The binder covers an exposed strand edge on a beta-hydroxyacyl-ACP dehydratase from Betaproteobacteria, along with a neighboring helix and the loops around them. This surface mixes open backbone groups with hydrophobic and charged side chains.

Target sequence: MTRISFTFEADHPAFAGHFPGRPIVPGVQLLDRVEKIAEFECGPCELKVAKFLSPAGPGELLDLEYSVEDGLLSFEIRCGDRRIATGRFSSRTS

Starting binder: SNNYGGFIPIEIELEGSGEVIVRRVKNVVDYLIEHVPEEYKESLRKIKKEAKSAESARRAFRKAALYIGYV

Predicted complex (target, then binder):
């Protein structure tokens, strides 16, 4: 199990227009971050499962935990005890 | 819930036949259309129309993920 921490600061371009009065880290930004890790670990991959469980806001410390087994990357993103997103990427190579 | 309303959890499996993946993505987008403010519904309707194959449905889901978590 590998753990990586990251934060989207309030001035991050991802919040522009997303959403007025309610800045939320877009789910696609979370998936893109994990996908880059999955490509590094497993090569070309594709998203197989995604669950978005609660919102992540600007300035919040996000903890990504993931494991890799047989070309599968399983991940979970948390903010403290709050589950933000989970999912799985699979290597395209068979 | 807070002043911005509640978070709407979304989950999806993008495995199986292309038709299954297309159907699952369209169902998620329909659910989002039902719950987002009016100004976002047309964008989601356009995204739904893009989902016609396994590959285009996966791309459509990534676009729709922009709207997850809105009330």
């Amino acid at each position: 199990m590998t753990r990586i921490s990251f934060t989207f600061e309030a001035d991050h371009p991802a919040f522009a227009g997303h959403f007025p009065g309610r800045p939320i880290v877009p789910g696609v930004q979370l998936l893109d971050r994990v996908e880059k890790i999955a490509e590094f670990e497993c090569g070309p991959c594709e998203l197989k499962v995604a669950k978005f469980l609660s919102p992540a806001g600007p300035g919040e410390l996000l903890d990504l935990e993931y494991s890799v087994e047989d070309g599968l990357l399983s991940f979970e993103i948390r903010c403290g005890d709050r589950r933000i997103a989970t999912g799985r990427f699979s290597s395209r190579t068979s | 819930s807070n002043n911005y309303g509640g978070f709407i959890p979304i989950e999806i499996e993008l495995e199986g036949s292309g038709e299954v993946i297309v159907r699952r993505v369209k169902n998620v987008v329909d659910y989002l259309i039902e719950h987002v403010p009016e100004e976002y519904k047309e964008s989601l309707r356009k995204i739904k129309k893009e989902a016609k194959s396994a590959e285009s449905a996966r791309r459509a889901f990534r676009k729709a993920a922009l709207y997850i978590g809105y009330v």

All structures and outcomes are computed, not measured, with each effect judged by comparing how a model rates the predicted interfaces. Every mutation is in the binder, and each variant is compared with the parent, the best design up to that point.

Q: What does L14Q do?

A: It is predicted to be severely damaging. The binder's loop residue Leu14 rests against target Leu47 and Lys48 and forms a backbone hydrogen bond with Lys48. With Gln, the model cannot place the binder reliably. A polar amide may be a poor partner for the hydrocarbon parts of these residues.

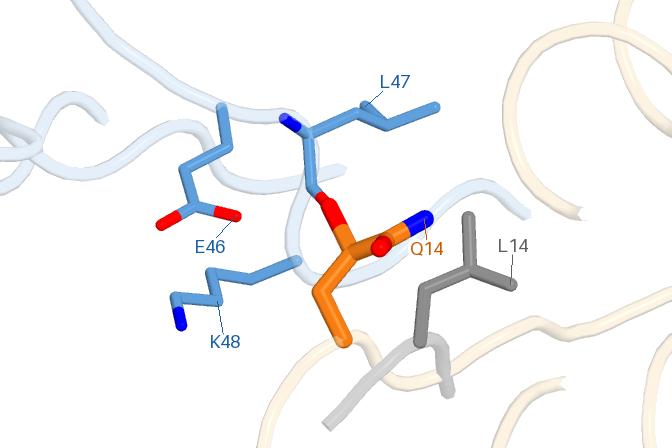
L14Q beside target Glu46, Leu47 and Lys48, with the old side chain in gray, the new one in orange and target residues in blue. Only one of the repeated predictions is pictured each time, with dashes for its possible hydrogen bonds; the text follows the consensus of the predictions, so the two can differ.

Q: How does F61Y fare?

A: Computed binding goes down sharply. Phe61, in the binder's third helix, lies against target Leu47, Ala50 and Phe52. Tyr adds only a hydroxyl, yet the variant has no dependable binding geometry, so there are no new contacts to explain the drop.

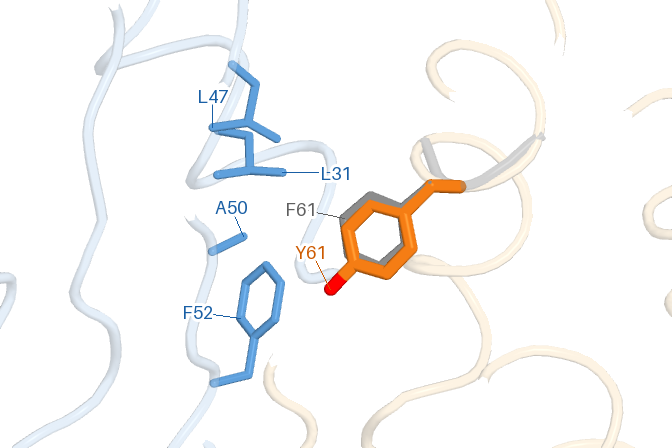
F61Y with target Leu31, Leu47, Ala50 and Phe52.

Q: What follows from F7M?

A: The variant is a much poorer predicted binder. The binder's Phe7 sits in a loop and spreads across target Phe52, Leu53, Ser54 and Pro55. With Met, the complex becomes uncertain. A flexible chain probably cannot stand in for a broad, rigid ring on this patch.

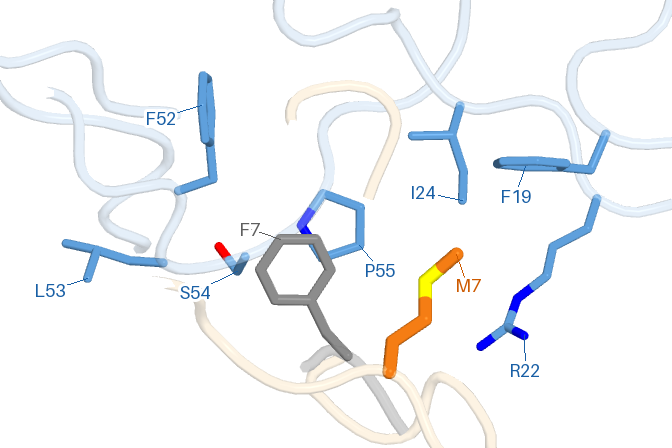
F7M with target Phe19, Arg22, Ile24 and Phe52 through Pro55.

Q: What is the effect of Y31K?

A: It is predicted to be advantageous, and the variant becomes the parent. Position 31, in the binder's first helix, makes no lasting contact with the target as either Tyr or Lys. Contacts do not explain the gain, which might come from an effect on the binder's own fold or charge.

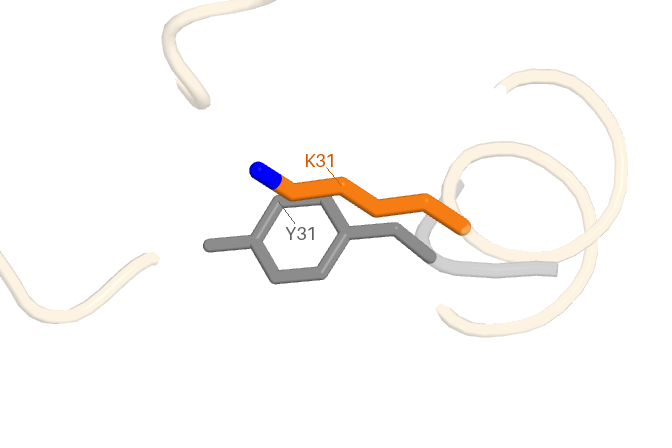
Y31K, with no target residue near enough to be drawn.

Q: How does I68Q compare with the parent?

A: It is inferior by the score. The binder's loop residue Ile68 leans on target Phe52. Gln still touches that residue and adds a hydrogen bond to its backbone, but the backbone bond between binder Ala65 and target Gly27 disappears. The new bond apparently fails to repay that loss and the loss of a hydrophobic side chain.

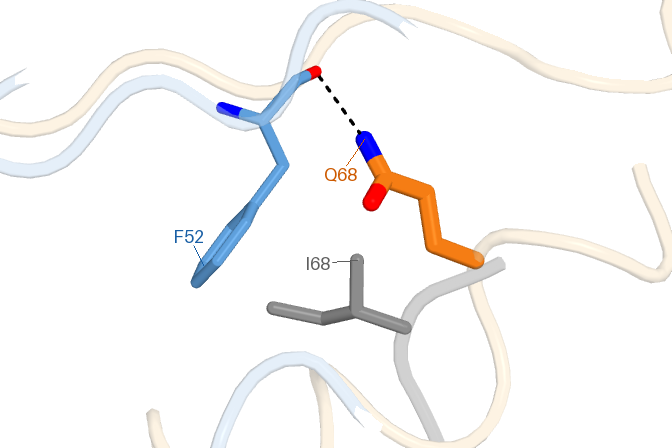
I68Q beside target Phe52.

Q: What happens when F7P, L14Y and R58Q are combined?

A: Together they are predicted to be strongly deleterious. The binder's Pro7 leaves the patch from target Phe52 to Pro55, while Tyr14 keeps the contacts that Leu made. In the third helix, Gln58 gives up Arg's salt bridge to target Glu46 and its hydrogen bond to the Leu47 backbone.

Binder Ile12 gains packing against target Ala50, but binder Phe61 loses it, and binder Glu15 stops resting on target Lys48. The losses at 7 and 58 are plausible causes, though their shares cannot be separated.

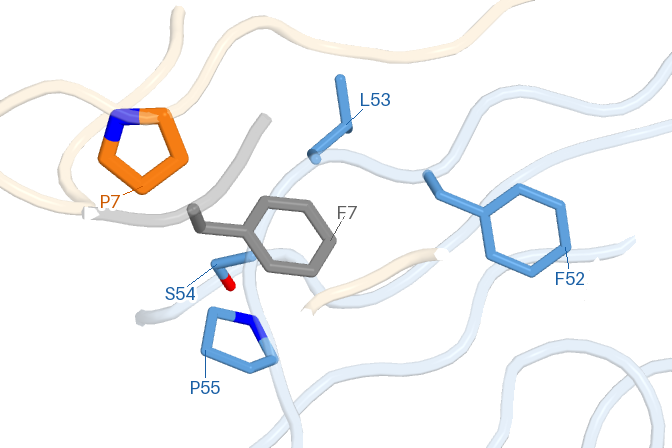
F7P with target Phe52, Leu53, Ser54 and Pro55.

Q: What does Y70V bring?

A: Computed binding goes up, and the mutation is carried forward. In the binder's final loop, Val70 contacts target Phe19 just as Tyr did. Elsewhere, the backbone of binder Gly5 gains a hydrogen bond to target Arg22. The smaller side chain may let the nearby loops settle more comfortably.

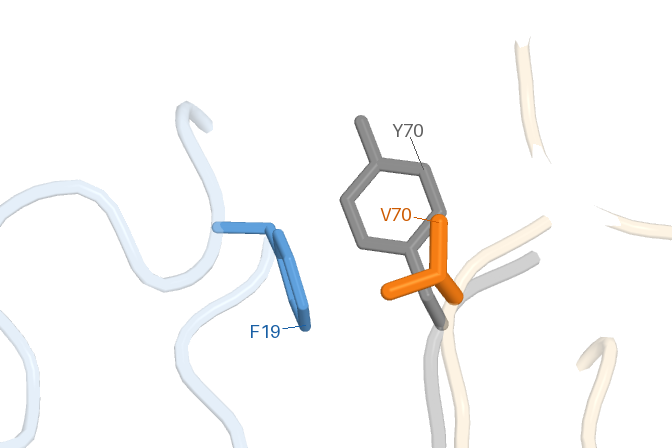
Y70V beside target Phe19.

Q: How do E11K, I12F and E55D fare together?

A: They give a far poorer predicted binder, with no reliable placement on the target. In the parent's first strand, Glu11 lies against target Lys51, and Ile12 pairs its backbone with target Ala50. Glu55, in the third helix, bridges to target Arg92 but sits near the like-charged Glu46. Lys11 could repel target Lys51 and Phe12 could crowd the paired strands, but no mutation is isolated here.

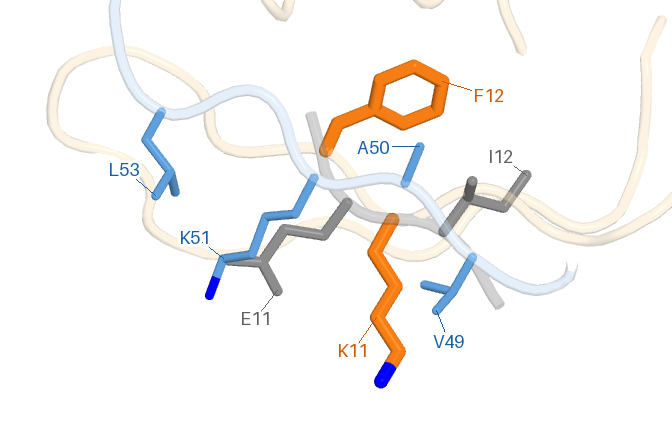
E11K and I12F with target Val49, Ala50, Lys51 and Leu53.

Q: What comes of Y40F, F61Y and L66M?

A: The set is predicted to be neutral, and the parent stays. In the binder's second helix, Phe40 loses Tyr's contact with target Phe19. Tyr61 keeps target Leu47 and Ala50 but not Phe52. In the third helix, Leu66 packs against target His18 and Pro26 and bonds to His18 through its backbone, whereas Met only brushes these residues and Val28.

Binder Ile68 gains a backbone bond with target Gly27, while binder Gly5 loses its bond to target Arg22. F61Y is very harmful alone in the starting design, so its effect evidently depends on the surrounding sequence.

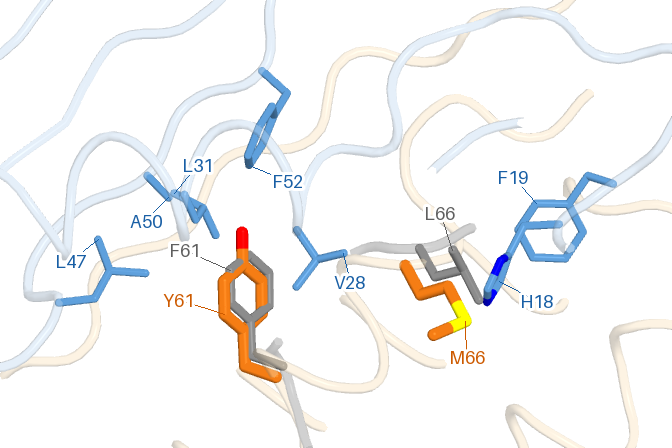
F61Y and L66M with target His18, Phe19, Val28, Leu31, Leu47, Ala50 and Phe52.

Q: What does P9F change?

A: Computed binding falls. Pro9, just before the binder's first strand, grazes target Phe52 and Leu53. Phe packs against Leu53, and binder Ile10 gains contact with target Phe52, so the contacts do not account for the decline. Proline's rigidity may help shape the entry to the strand.

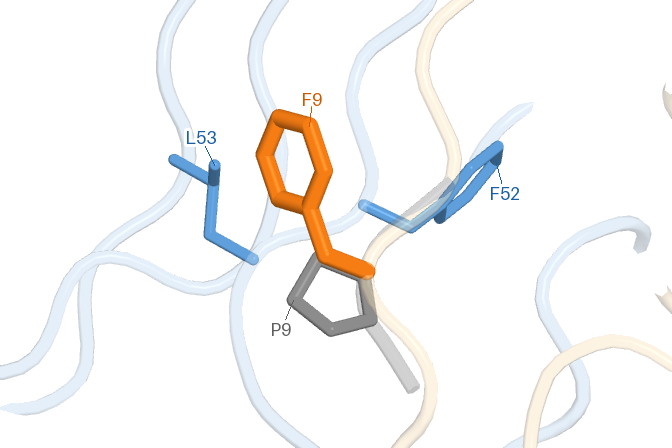
P9F with target Phe52 and Leu53.

Q: What is the result of I12M, R62Q and L66R?

A: This variant is far inferior by the score. The binder's Met12 preserves the backbone bond with target Ala50. Arg62, in the third helix, lies on target Leu31 and forms salt bridges with Asp32 and Glu35, but Gln only skims Val28, Glu35 and Leu47. Binder Arg66 trades target His18 and Pro26 for Val28, and binder Gly5 loses its bond to target Arg22. Removing the positive charge opposite an acidic patch is a likely contributor, though it is not tested alone.

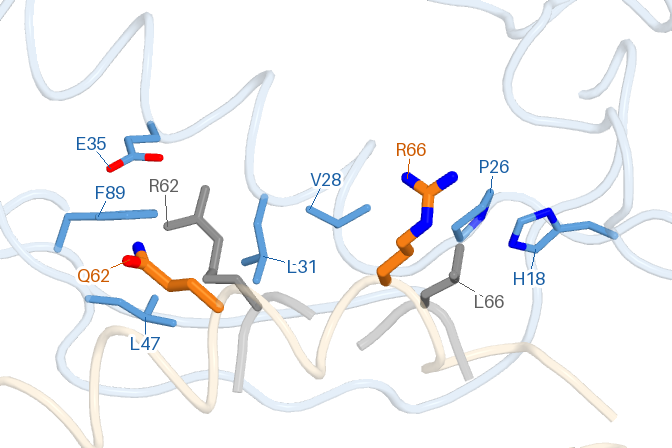
R62Q and L66R with target His18, Pro26, Val28, Leu31, Glu35, Leu47 and Phe89.

Q: And L66D by itself?

A: It is predicted to be deleterious. The binder's Asp66 retains the backbone bond to target His18 but no longer packs against His18 or Pro26. Along the same helix, Arg58, Arg62 and Ala65 lose packing against target Glu46, Leu31 and Val28, respectively. A carboxylate in this largely nonpolar spot may unsettle the helix's fit.

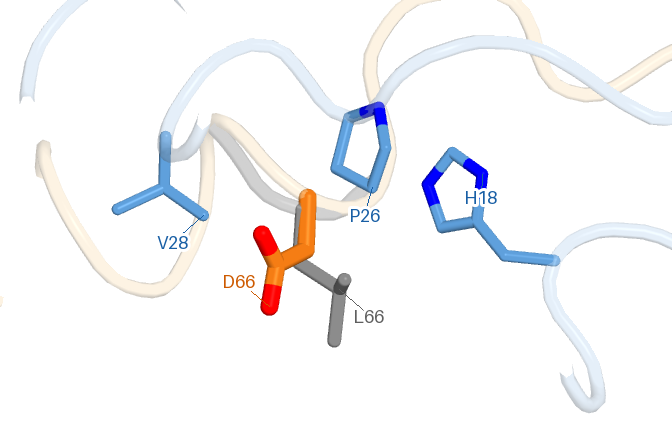
L66D with target His18, Pro26 and Val28.

Q: How does the combination of E11V, E15P and V71A perform?

A: Computed binding drops steeply. In the parent, Glu11 contacts target Lys51, the loop residue Glu15 touches target Lys48 and bridges to Arg88, and the terminal Val71 rests on target Arg22. The variant yields no trustworthy complex. Removing acids beside basic target residues could matter, as could proline's constraint on the backbone, but the causes cannot be separated.

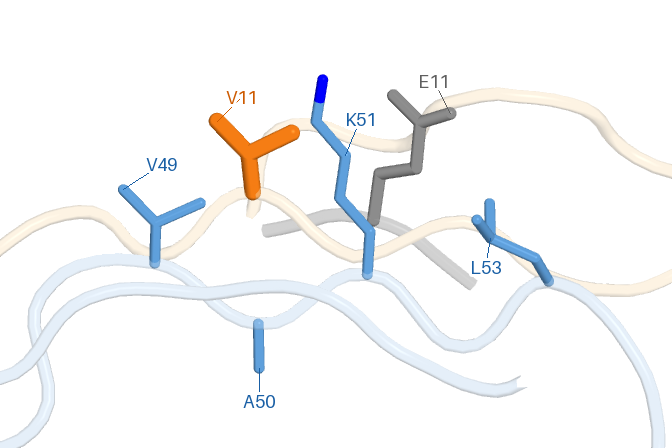
E11V with target Val49, Ala50, Lys51 and Leu53.

Q: What does F61S do?

A: It is predicted to be tolerated, about level with the parent, which is retained. The binder's Ser61 gives up the ring's contacts with target Leu47, Ala50 and Phe52, and binder Arg58 stops packing against target Glu46. The ring seems dispensable in this parent despite its many neighbors.

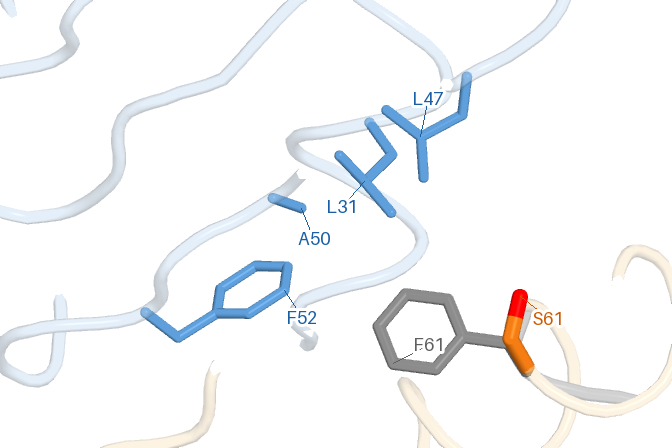
F61S with target Leu31, Leu47, Ala50 and Phe52.

Q: How does F7L turn out?

A: It makes a much poorer predicted binder. The binder's Leu7 reaches target Ser54 and Pro55 but misses Phe52 and Leu53, which the ring also covers. Binder Gly5 loses its bond to target Arg22, and binder Arg58 its packing against target Glu46. As with Met, hydrophobicity alone seems insufficient.

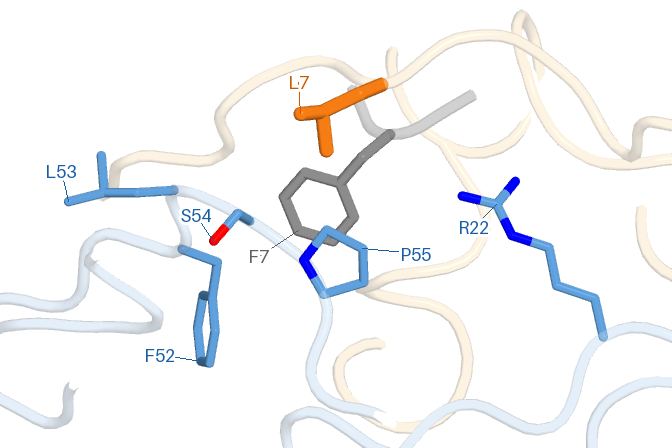
F7L with target Arg22 and Phe52 through Pro55.

Q: What about F7T?

A: It is predicted to be damaging, though less so than F7L. The binder's Thr7 keeps no stable contact with the patch from target Phe52 to Pro55, and the bond from binder Gly5 to target Arg22 is lost. This fits a preference for the ring, although contacts do not explain why Thr costs less than Leu.

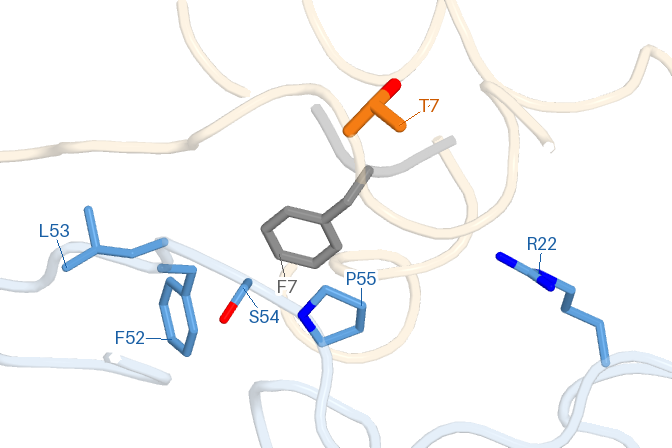
F7T with target Arg22 and Phe52 through Pro55.

Q: What do E13D, V20E and L66A do together?

A: They are predicted to be beneficial, and all are kept. In the binder's first strand, Asp13 just grazes target Lys48 and Val49, as Glu did. Position 20, in the first helix, has no consistent target contact before or after. Ala66 gives up Leu's packing and its bond to target His18, only brushing Phe19, Pro26 and Val28.

Binder Ile10 and Ile12 now pack against target Phe52 and Ala50, respectively, and binder Ile68 gains a backbone bond with target Gly27, while binder Phe61 leaves target Ala50. A smaller residue at 66 may allow closer seating, but no single mutation can take the credit.

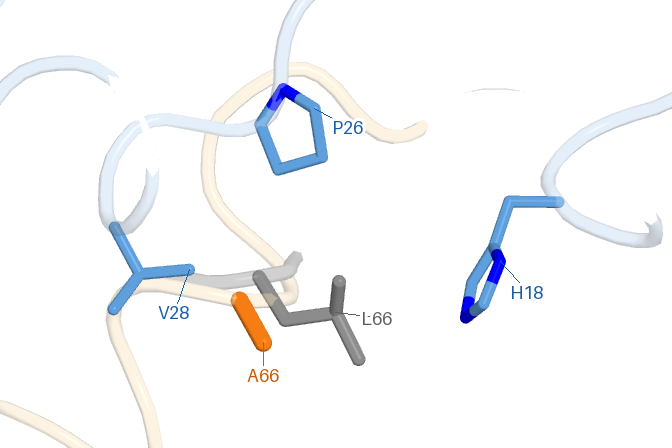
L66A with target His18, Pro26 and Val28.

The best design overall carries E13D, V20E, Y31K, L66A and Y70V. It is a far better predicted binder than the starting design, and its interface is modelled with confidence.

Final binder: SNNYGGFIPIEIDLEGSGEEIVRRVKNVVDKLIEHVPEEYKESLRKIKKEAKSAESARRAFRKAAAYIGVV

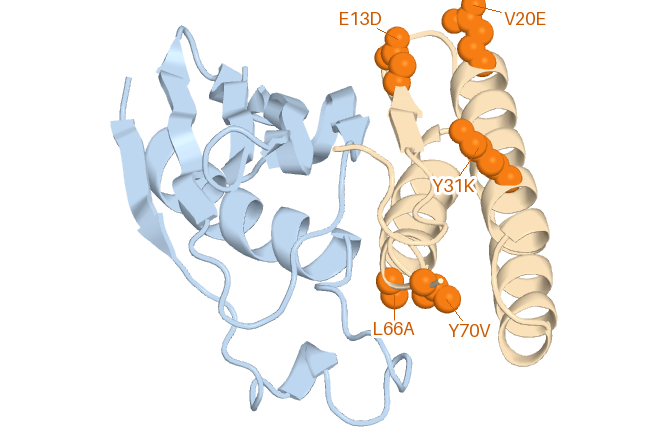
The final complex, with the target in pale blue, the binder in pale orange and side chains that differ from the start as orange spheres.

Against this target, the predictions favor a binder that pairs along the exposed strand, with the backbones of Ile10, Ile12 and Leu14 bonded to target Phe52, Ala50 and Lys48. The clearest side-chain preference is for Phe at binder position 7, covering target Phe52 through Pro55. They also favor hydrophobic residues at binder positions 14 and 68, Pro at 9 and a compact Val at 70 against target Phe19. Binder Ala65 and Ile68 bring their backbones to the target helix around Gly27, with a small Ala at 66, while position 61 need not be aromatic.

The favored design also matches charges, with binder Arg62 facing target Asp32 and Glu35, binder Arg58 facing target Glu46, and binder Glu15 and Glu11 near target Arg88 and Lys51. Evidence for these pairings comes only from combined mutations. The predictions argue against replacing the binder's Phe7 ring, putting Gln at 14 or 68, placing Asp at 66, or assuming that an added contact means an improvement.